# An antibody Fv against a bAvd-like domain

The binder covered a mostly helical surface and the adjoining N-terminal tail of a bAvd-like domain-containing protein from the Parcubacteria group. The heavy chain lay across the helices, where hydrophobic side chains alternate with polar ones, and the light chain met the tail. All structures and effects on binding described here were computed, not measured.

Target sequence: MARYDHTPIFQKAYILTVNVYKATSNFKREYKYTLGEKTKLLCNDLLDLIVVVNSAENKLELLEKLNNKLETLRIHLRLAFDLKAISRGQLGELNRQIEEIGRQIGGWQKWAHR

Starting Fv: VH: QVQLVQSGAEVKKPGESVKVSCKASGYGLQFLLLHWVRQAPGQGLEWMGWIYLRTGRTQYNEKFKGRVTITADKSTSTAYMELSSLRSEDTAVYYCARLFTDDNYWGQGTTVTVSS VL: DIQMTQSPSSLSASVGDRVTITCKASQNIGDYLAWYQQKPGKAPKLLISSASTLQSGVPSRFSGSGSGTDFTLTISSLQPEDFATYFCQQYFGLPYTFGQGTKVEIK

Predicted starting complex, target first:
Amino acid sequence: MARYDHTPIFQKAYILTVNVYKATSNFKREYKYTLGEKTKLLCNDLLDLIVVVNSAENKLELLEKLNNKLETLRIHLRLAFDLKAISRGQLGELNRQIEEIGRQIGGWQKWAHR
Amino acid sequence: QVQLVQSGAEVKKPGESVKVSCKASGYGLQFLLLHWVRQAPGQGLEWMGWIYLRTGRTQYNEKFKGRVTITADKSTSTAYMELSSLRSEDTAVYYCARLFTDDNYWGQGTTVTVSS
Amino acid sequence: DIQMTQSPSSLSASVGDRVTITCKASQNIGDYLAWYQQKPGKAPKLLISSASTLQSGVPSRFSGSGSGTDFTLTISSLQPEDFATYFCQQYFGLPYTFGQGTKVEIK
């Protein structure tokens, strides 16, 4: 019996992570090692969590943790925009990527309820 | 860009084990999700498993019933696939690969021949 | 496991011919399907992902269609470099599985 594959979600999250690393590399020193570092660590946690969901006993719980991490990431990126550390264009593109990952988590949640 | 370089060809007897290495070079390697796929002579492709280099987390194809072990050495960005209790039907080219839909790269392949 | 059945297993064609290869999944896989080209002694090369998305650098004569269980790879005008074996692959669920392959030979 085939299991739902999380690799497409992982790929989307990897692309998001690369873009966050690039955006935070340009932060002023006063934000780079605080907001910037915490934002990158959220992306790392997101990737690590996606990798383990398929084999986890409590898939739905981990998928909810994924959603929570995505929302926290969205908040950090909004703060980065308000501090002028990223542009409106960068915020829009990063949010679009987060939205796509969120949709795929929703699909995974529906599959996991069957 | 990521490059994947595999160890050289192996000749083995039934019942032995083989360990194939795959060294990744490039950037972003800590987040590499690395797949192993094999191809018997004149046959199709068969997915064996993957490893996430950052944590060492793996997933395996149940077909191999615990005969396959995939590991990684993060300090050298090298993954290893070990297949134990070899049989003649394990004769194949073994590939490591990054299977992203917009970043699809394969190693050059490692020929493993199992003969008595 | 999700079985992928390709047809035909081989075909002979001339340069300029339209070539069609089909792939059927044993269950609905949405559009989580890829097509690969493989030449002798070489690793597979990804041509198409998401059933219909052409990869960068792949000539526009290649196209893919389908969703659910039935998928098609089309080469609109076969070129000398297109003589190869073609595989479909599902990535909807683990284990990943591949079709048996279709060998395209020169007539």

Binder residues carry the prefix H: (heavy chain) or L: (light chain), and target residues have none. Numbering is sequential along each chain. Each mutant was compared with the parent sequence, meaning the best design at that point, and its mutations were carried forward only where stated.

## CDR-H2 and the CDR3 loops

In H:Trp50→Gln/H:Asp102→Glu/L:Leu94→Phe, the original tryptophan had rested against His6 and Val51, and the aspartate had hydrogen-bonded to Gln11. The leucine had touched Asp5 while its backbone paired with that of Arg3. This mutant underperformed in silico. H:Gln50 and H:Glu102 only grazed the target, L:Phe94 lay against His6, and H:Thr101 lost a hydrogen bond to Gln11. A new bond from the H:Leu99 backbone to Gln11 apparently could not offset these losses.

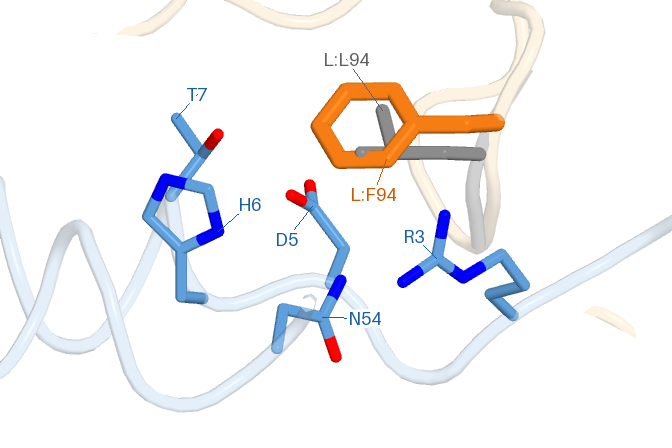
L:Leu94→Phe near Arg3, Asp5 and His6, with the old side chain in gray, the new one in orange and target residues in blue. In every panel, a dashed line is a polar contact in that particular model; the text follows the consensus of the predictions, so the two can differ.

H:Phe100→His/L:Gly93→Ile replaced a CDR-H3 ring that sat against Phe10, Gln11 and Tyr14, and a CDR-L3 glycine that skimmed Arg3, Tyr4 and Asp5. The pair underperformed badly in silico, and no reliable binding pose emerged. A more polar ring on the aromatic patch or a branched side chain beside the tail could have been responsible.

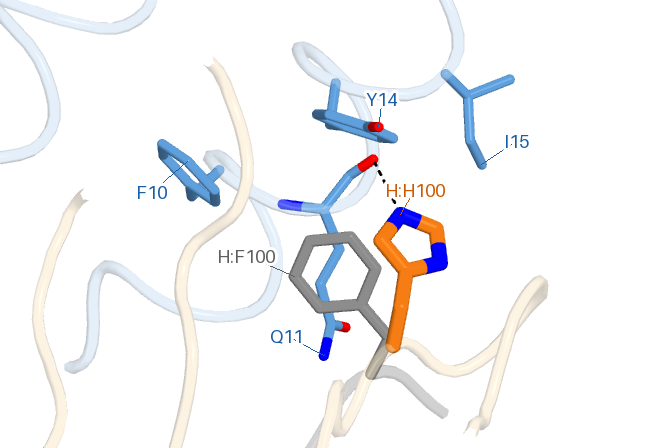
H:Phe100→His beside Phe10, Gln11, Tyr14 and Ile15.

The same helix-facing ring and tail-facing glycine were changed in H:Phe100→Trp/L:Gly93→Ala. In silico, this mutant underperformed the parent sequence by a wide margin. The tryptophan kept the phenylalanine's partners, and the alanine met Ala2, which L:Ile2 no longer touched. These modest contact changes did not explain so large a drop.

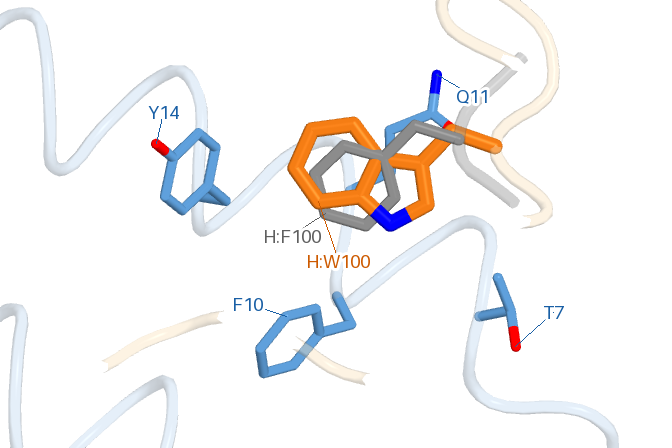
H:Phe100→Trp with Thr7, Phe10, Gln11 and Tyr14.

L:Leu94→Ala shortened the CDR-L3 residue that leaned on Asp5 and shared a backbone hydrogen bond with Arg3. That mutation alone made the Fv underperform severely in silico, leaving its placement uncertain. Alanine can form the same backbone bond, so the leucine side chain probably helped hold loop and tail together.

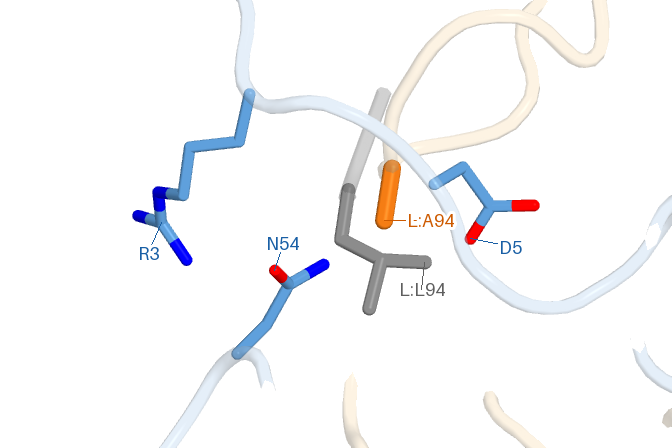
L:Leu94→Ala near Arg3, Asp5 and Asn54.

H:Tyr52→Arg exchanged a CDR-H2 tyrosine that nestled among Phe10, Leu47, Asp48 and Val51 and hydrogen-bonded to Asp48. The mutant strongly underperformed in silico and could not be placed with confidence. Although arginine could in principle pair with Asp48, this largely hydrophobic site likely suited a ring better than a flexible, charged chain.

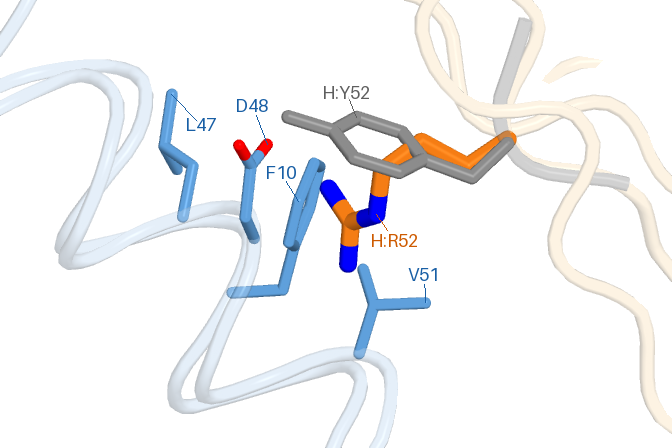
H:Tyr52→Arg laid onto the parent's pose, with Phe10, Leu47, Asp48 and Val51.

H:Arg57→His/L:Tyr96→Arg altered both chains. The heavy-chain arginine had covered Val51 and Val52 and hydrogen-bonded to Ser55, while the tyrosine had hydrogen-bonded to Asp5 and Thr7. Together the mutations outperformed the parent sequence in silico, and both were carried forward. H:His57 kept the old contacts and added a hydrogen bond to the Val51 backbone, while L:Arg96 formed a salt bridge with Asp5 and touched Thr7. Charge pairing at the tail and a compact ring beside the valines were both plausible contributors.

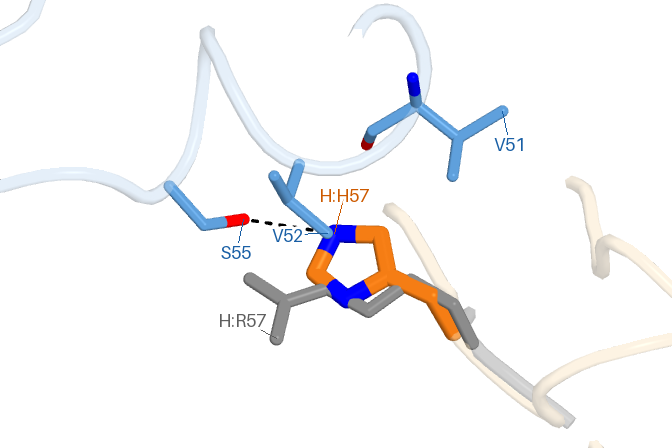
H:Arg57→His beside Val51, Val52 and Ser55.

## CDR-H1 and the Tyr14 helix

H:Gly28→Phe put a ring where glycine had only brushed Tyr14. It outperformed in silico and became part of the parent sequence. The phenylalanine spread over Tyr14, Thr17, Val18 and Tyr21, on successive turns of one helix. It probably buried a hydrophobic surface that glycine, with no side chain, had left exposed.

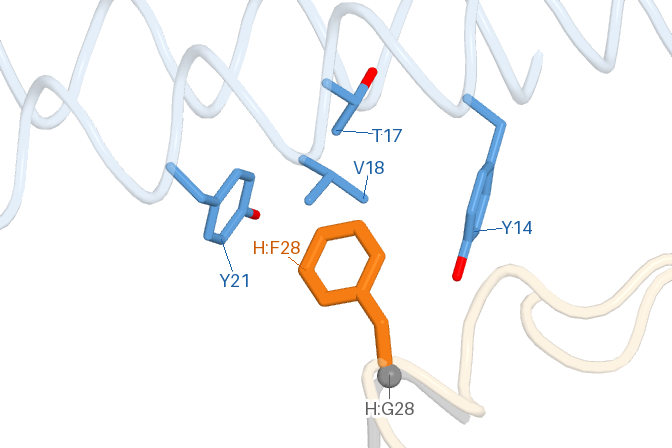
H:Gly28→Phe with Tyr14, Thr17, Val18 and Tyr21.

## Charged sites on the tail and around Asp48

L:Leu94→Asp/L:Arg96→Tyr removed the leucine lying along Arg3 and Asp5 and reverted the arginine paired with Asp5. The result underperformed heavily in silico. L:Asp94 formed a salt bridge with Arg3 but lost the backbone pairing, the tyrosine regained its bonds to Asp5 and Thr7, and H:His57 lost its bond to Ser55. The new ion pair seemed a poor substitute for the earlier hold on the tail, though neither mutation could be singled out.

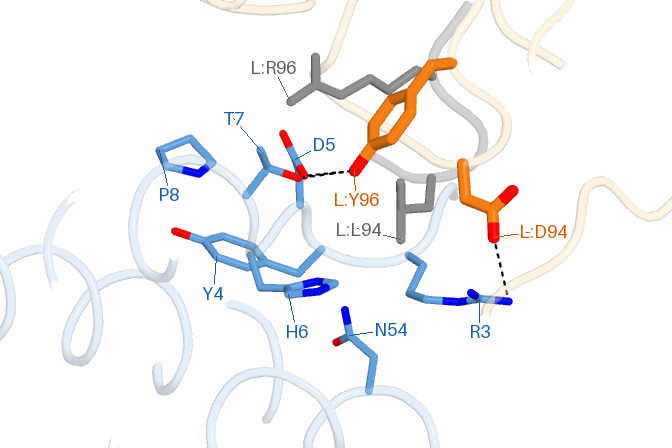
L:Leu94→Asp/L:Arg96→Tyr near Arg3, Asp5 and Thr7.

H:Tyr52→Glu/H:Arg54→Lys/L:Gly93→Asp changed the tyrosine bonded to Asp48, an arginine that touched Asn44 and formed a salt bridge with Asp48, and the glycine near Arg3 and Asp5. In silico it greatly underperformed, with no dependable pose. The new carboxylates may have been repelled by Asp48 and Asp5, and the tyrosine's ring was gone as well.

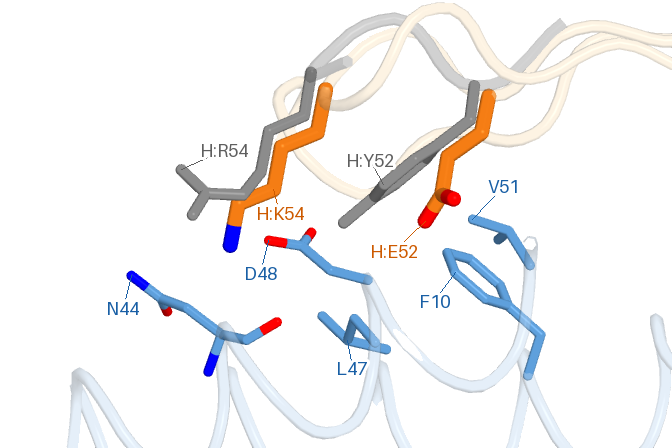
H:Tyr52→Glu/H:Arg54→Lys laid onto the parent's pose, with Phe10, Asn44, Leu47 and Asp48.

## Around Pro8 and Gln11

L:Tyr32→Lys replaced a CDR-L1 ring that rested on Pro8. The mutant performed on a par with the parent sequence in silico and was not kept. Lysine made no lasting contact with the target, which suggested that this ring had contributed little.

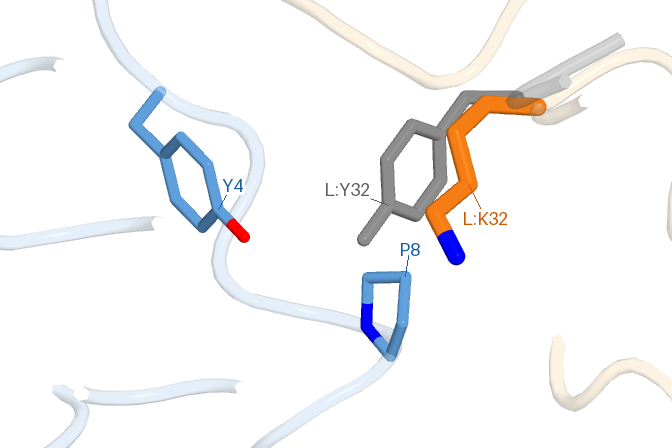
L:Tyr32→Lys beside Tyr4 and Pro8.

Before H:Arg98→Gly/L:Tyr91→Trp, the arginine had lain against Tyr14 and the tyrosine against Pro8. The double mutant underperformed in silico. Tryptophan reached both Pro8 and Gln11, but glycine offered Tyr14 nothing. Although the H:Leu99 backbone gained a hydrogen bond to Gln11, H:Thr101 and H:Asp102 lost bonds to it, and L:Leu94 lost its backbone pairing with Arg3. A looser CDR-H3 or crowding by the larger ring may have disturbed this network.

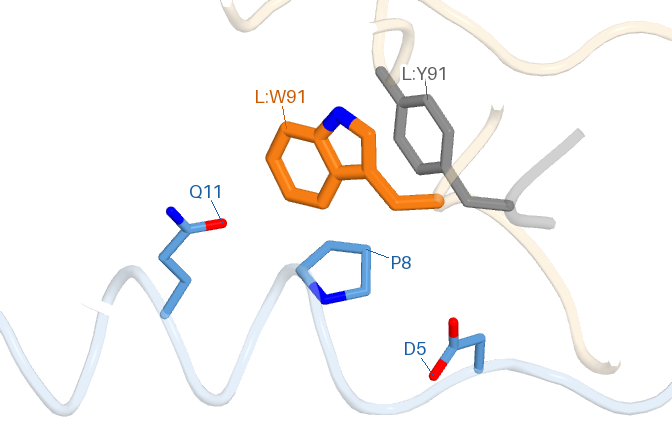
L:Tyr91→Trp with Asp5, Pro8 and Gln11.

H:Trp50→Val/H:Phe100→Ile put aliphatic side chains in place of the ring on His6 and Val51 and the ring on Thr7, Phe10, Gln11 and Tyr14. In silico, the combination underperformed the parent sequence. Valine made no stable contact and isoleucine retained only Gln11. H:Phe28 also slipped off Thr17, and H:Thr101 lost its backbone bond to Gln11. The smaller side chains presumably left the interface underfilled.

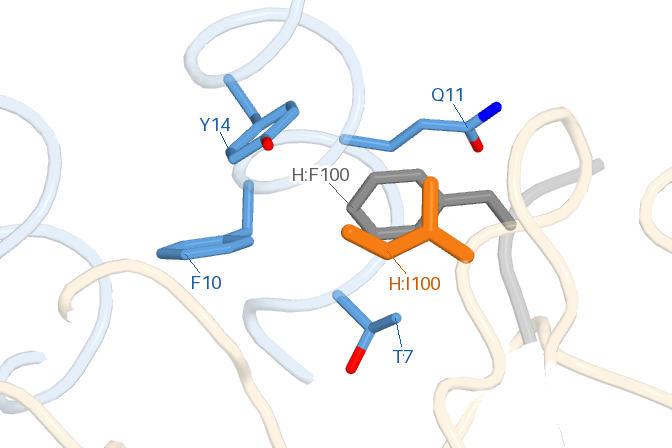
H:Phe100→Ile near Thr7, Phe10, Gln11 and Tyr14.

L:Leu33→Phe enlarged a CDR-L1 residue that had no persistent contact with the target. Performance in silico was essentially unchanged, and the leucine stayed. The phenylalanine did not engage the target either, consistent with a position outside the interface.

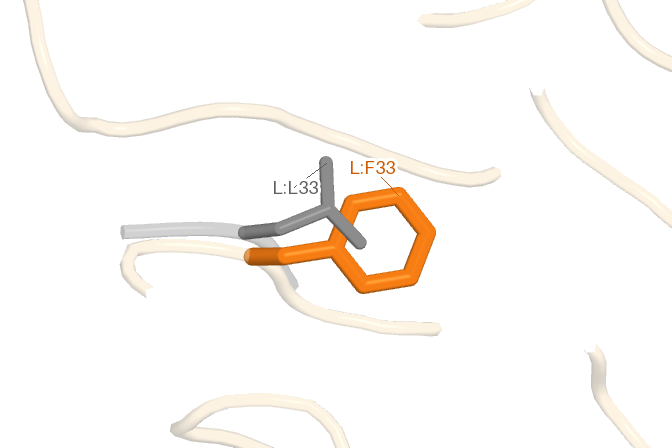
L:Leu33→Phe, with no target residue close enough to be drawn.

## Across the helices and the tail

H:Arg54→Lys, this time alone, swapped the residue that touched Asn44 and paired with Asp48. It roughly matched the parent sequence in silico and was not adopted. Lysine left Asn44 but preserved the salt bridge, so a positive charge appeared sufficient here. Elsewhere, the heavy chain gained packing on Thr7, while some contacts with Leu47, Pro8 and Arg3 lapsed.

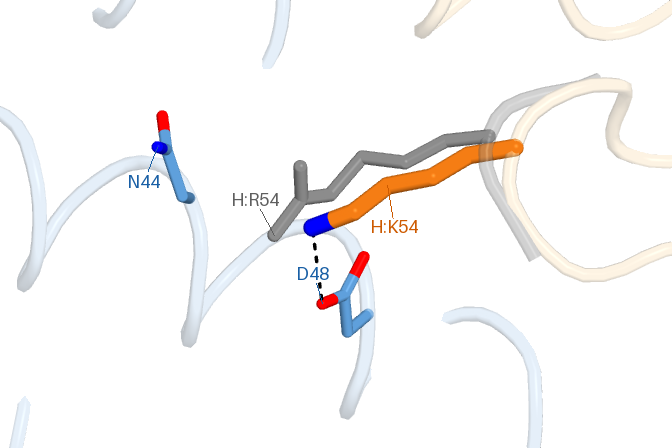
H:Arg54→Lys beside Asn44 and Asp48.

H:Phe28→Leu/H:Asp102→Gly/L:Arg96→Tyr changed the ring spanning Tyr14 to Tyr21, a hydrogen-bond partner of Gln11 and the salt-bridge partner of Asp5. This mutant underperformed sharply in silico. The Fv shifted, leaving the leucine without a steady partner, the glycine just within reach of Lys22 and the tyrosine on Thr7 and Gln11. H:Phe31 came off Tyr14 and Asn44, while H:Leu33 and H:Thr101 moved onto Tyr14. Removing several anchors at once probably unsettled the original pose.

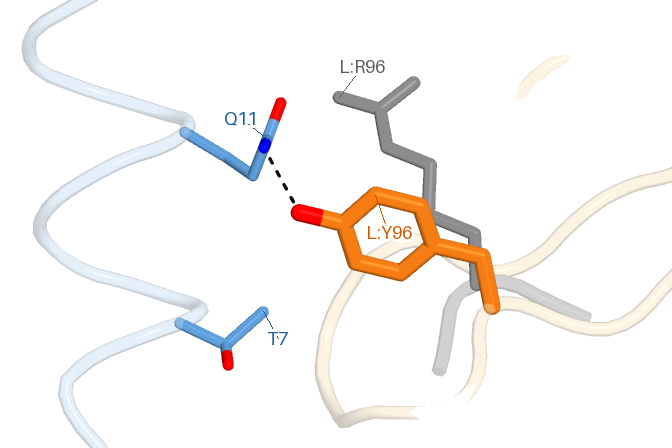
L:Arg96→Tyr with Thr7 and Gln11, the old binder laid onto the new pose.

In H:Tyr52→Thr/L:Tyr32→His/L:Leu94→His, the outgoing residues had contacted the hydrophobic site around Asp48, the ring of Pro8, and the tail at Arg3 and Asp5, respectively. The mutant underperformed by a large margin in silico, and its pose was unresolved. The earlier single mutants pointed to H:Tyr52 and L:Leu94 as likelier losses than L:Tyr32.

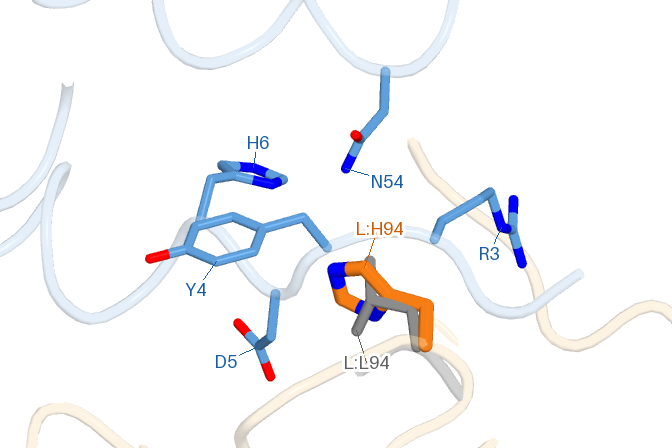
L:Leu94→His laid onto the parent's pose, near Arg3, Tyr4, Asp5 and His6.

H:Phe100→Trp/L:Tyr32→Lys/L:Gly93→Ala replaced the phenylalanine on Thr7, Phe10, Gln11 and Tyr14, the tyrosine on Pro8, and the glycine bordering Arg3 and Asp5. The triple mutant outperformed in silico and became the parent sequence. Tryptophan sat further along the helix, on Gln11, Tyr14 and Ile15. Lysine had no regular partner, alanine only skimmed the tail, and H:His57 lost its bond to the Val51 backbone.

The same tryptophan and alanine had badly underperformed in the starting Fv, and the lysine alone had been neutral. Their effect therefore seemed to depend on context, whether the accompanying lysine or the mutations adopted in between. The contacts did not settle which.

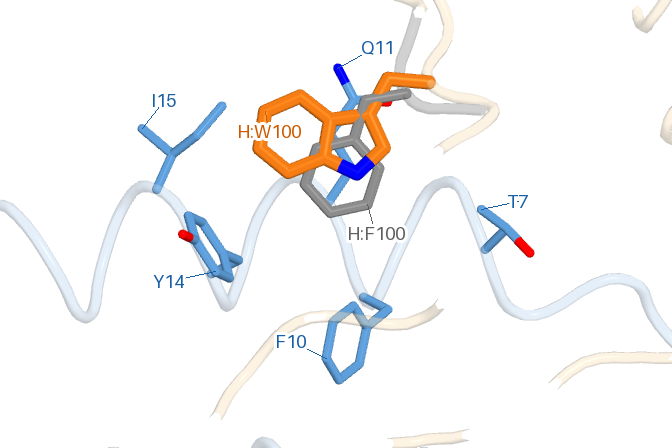
H:Phe100→Trp with Thr7, Phe10, Gln11, Tyr14 and Ile15.

H:Leu33→Phe/H:Tyr52→Phe/L:Leu94→Phe substituted a leucine touching Phe10, the tyrosine bonded to Asp48, and the leucine along Arg3 and Asp5. Against the updated parent sequence, it underperformed in silico. H:Phe33 added contact with Val51, and L:Phe94 kept the backbone pairing while lying on Tyr4 and Asp5. However, H:Phe52 lost both Leu47 and the hydrogen bond to Asp48, H:Phe28 left Thr17, and H:His35 lost a bond to Thr7. The missing hydroxyl or the added bulk may have outweighed the new packing.

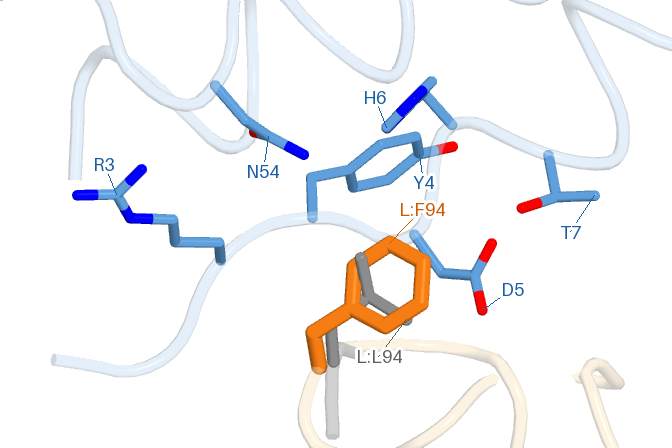
L:Leu94→Phe beside Arg3, Tyr4, Asp5 and His6.

## The whole interface

The best design carried H:Gly28→Phe/H:Arg57→His/H:Phe100→Trp/L:Tyr32→Lys/L:Gly93→Ala/L:Tyr96→Arg. It far outperformed the starting Fv in silico, and its interface was predicted with confidence.

Final Fv: VH: QVQLVQSGAEVKKPGESVKVSCKASGYFLQFLLLHWVRQAPGQGLEWMGWIYLRTGHTQYNEKFKGRVTITADKSTSTAYMELSSLRSEDTAVYYCARLWTDDNYWGQGTTVTVSS VL: DIQMTQSPSSLSASVGDRVTITCKASQNIGDKLAWYQQKPGKAPKLLISSASTLQSGVPSRFSGSGSGTDFTLTISSLQPEDFATYFCQQYFALPRTFGQGTKVEIK

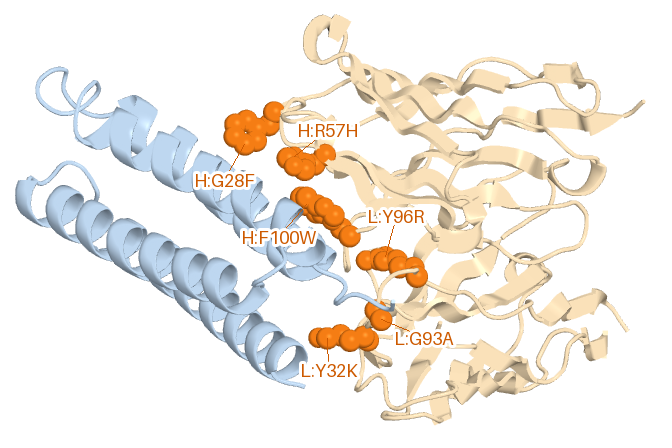
The final complex, with the target in pale blue, the binder in pale orange and side chains that differ from the start as orange spheres.

On the helices, the predictions favored aromatic side chains. Phenylalanine at H:28, covering Tyr14 to Tyr21, was the only gain traced to a single mutation. The favored designs also had tyrosine at H:52 for both packing and the bond to Asp48, tryptophan at H:50, and phenylalanine or tryptophan at H:100, depending on context.

Among the polar contacts, the predictions favored positive charges opposite the target's aspartates: arginine or lysine at H:54 for Asp48, and arginine at L:96 for Asp5, the latter introduced together with histidine at H:57. The better designs kept H:Thr101 and H:Asp102 hydrogen-bonded to Gln11, and kept leucine at L:94 with its backbone paired to Arg3.

The predictions argued most directly against arginine at H:52 and alanine at L:94, and every combination that altered either position also underperformed. So did combinations that shrank the heavy-chain aromatics, placed acids near Asp5 or Asp48, or disturbed the bonds to Gln11. Positions L:32 and L:33 tolerated the single mutations tried, with no predicted gain.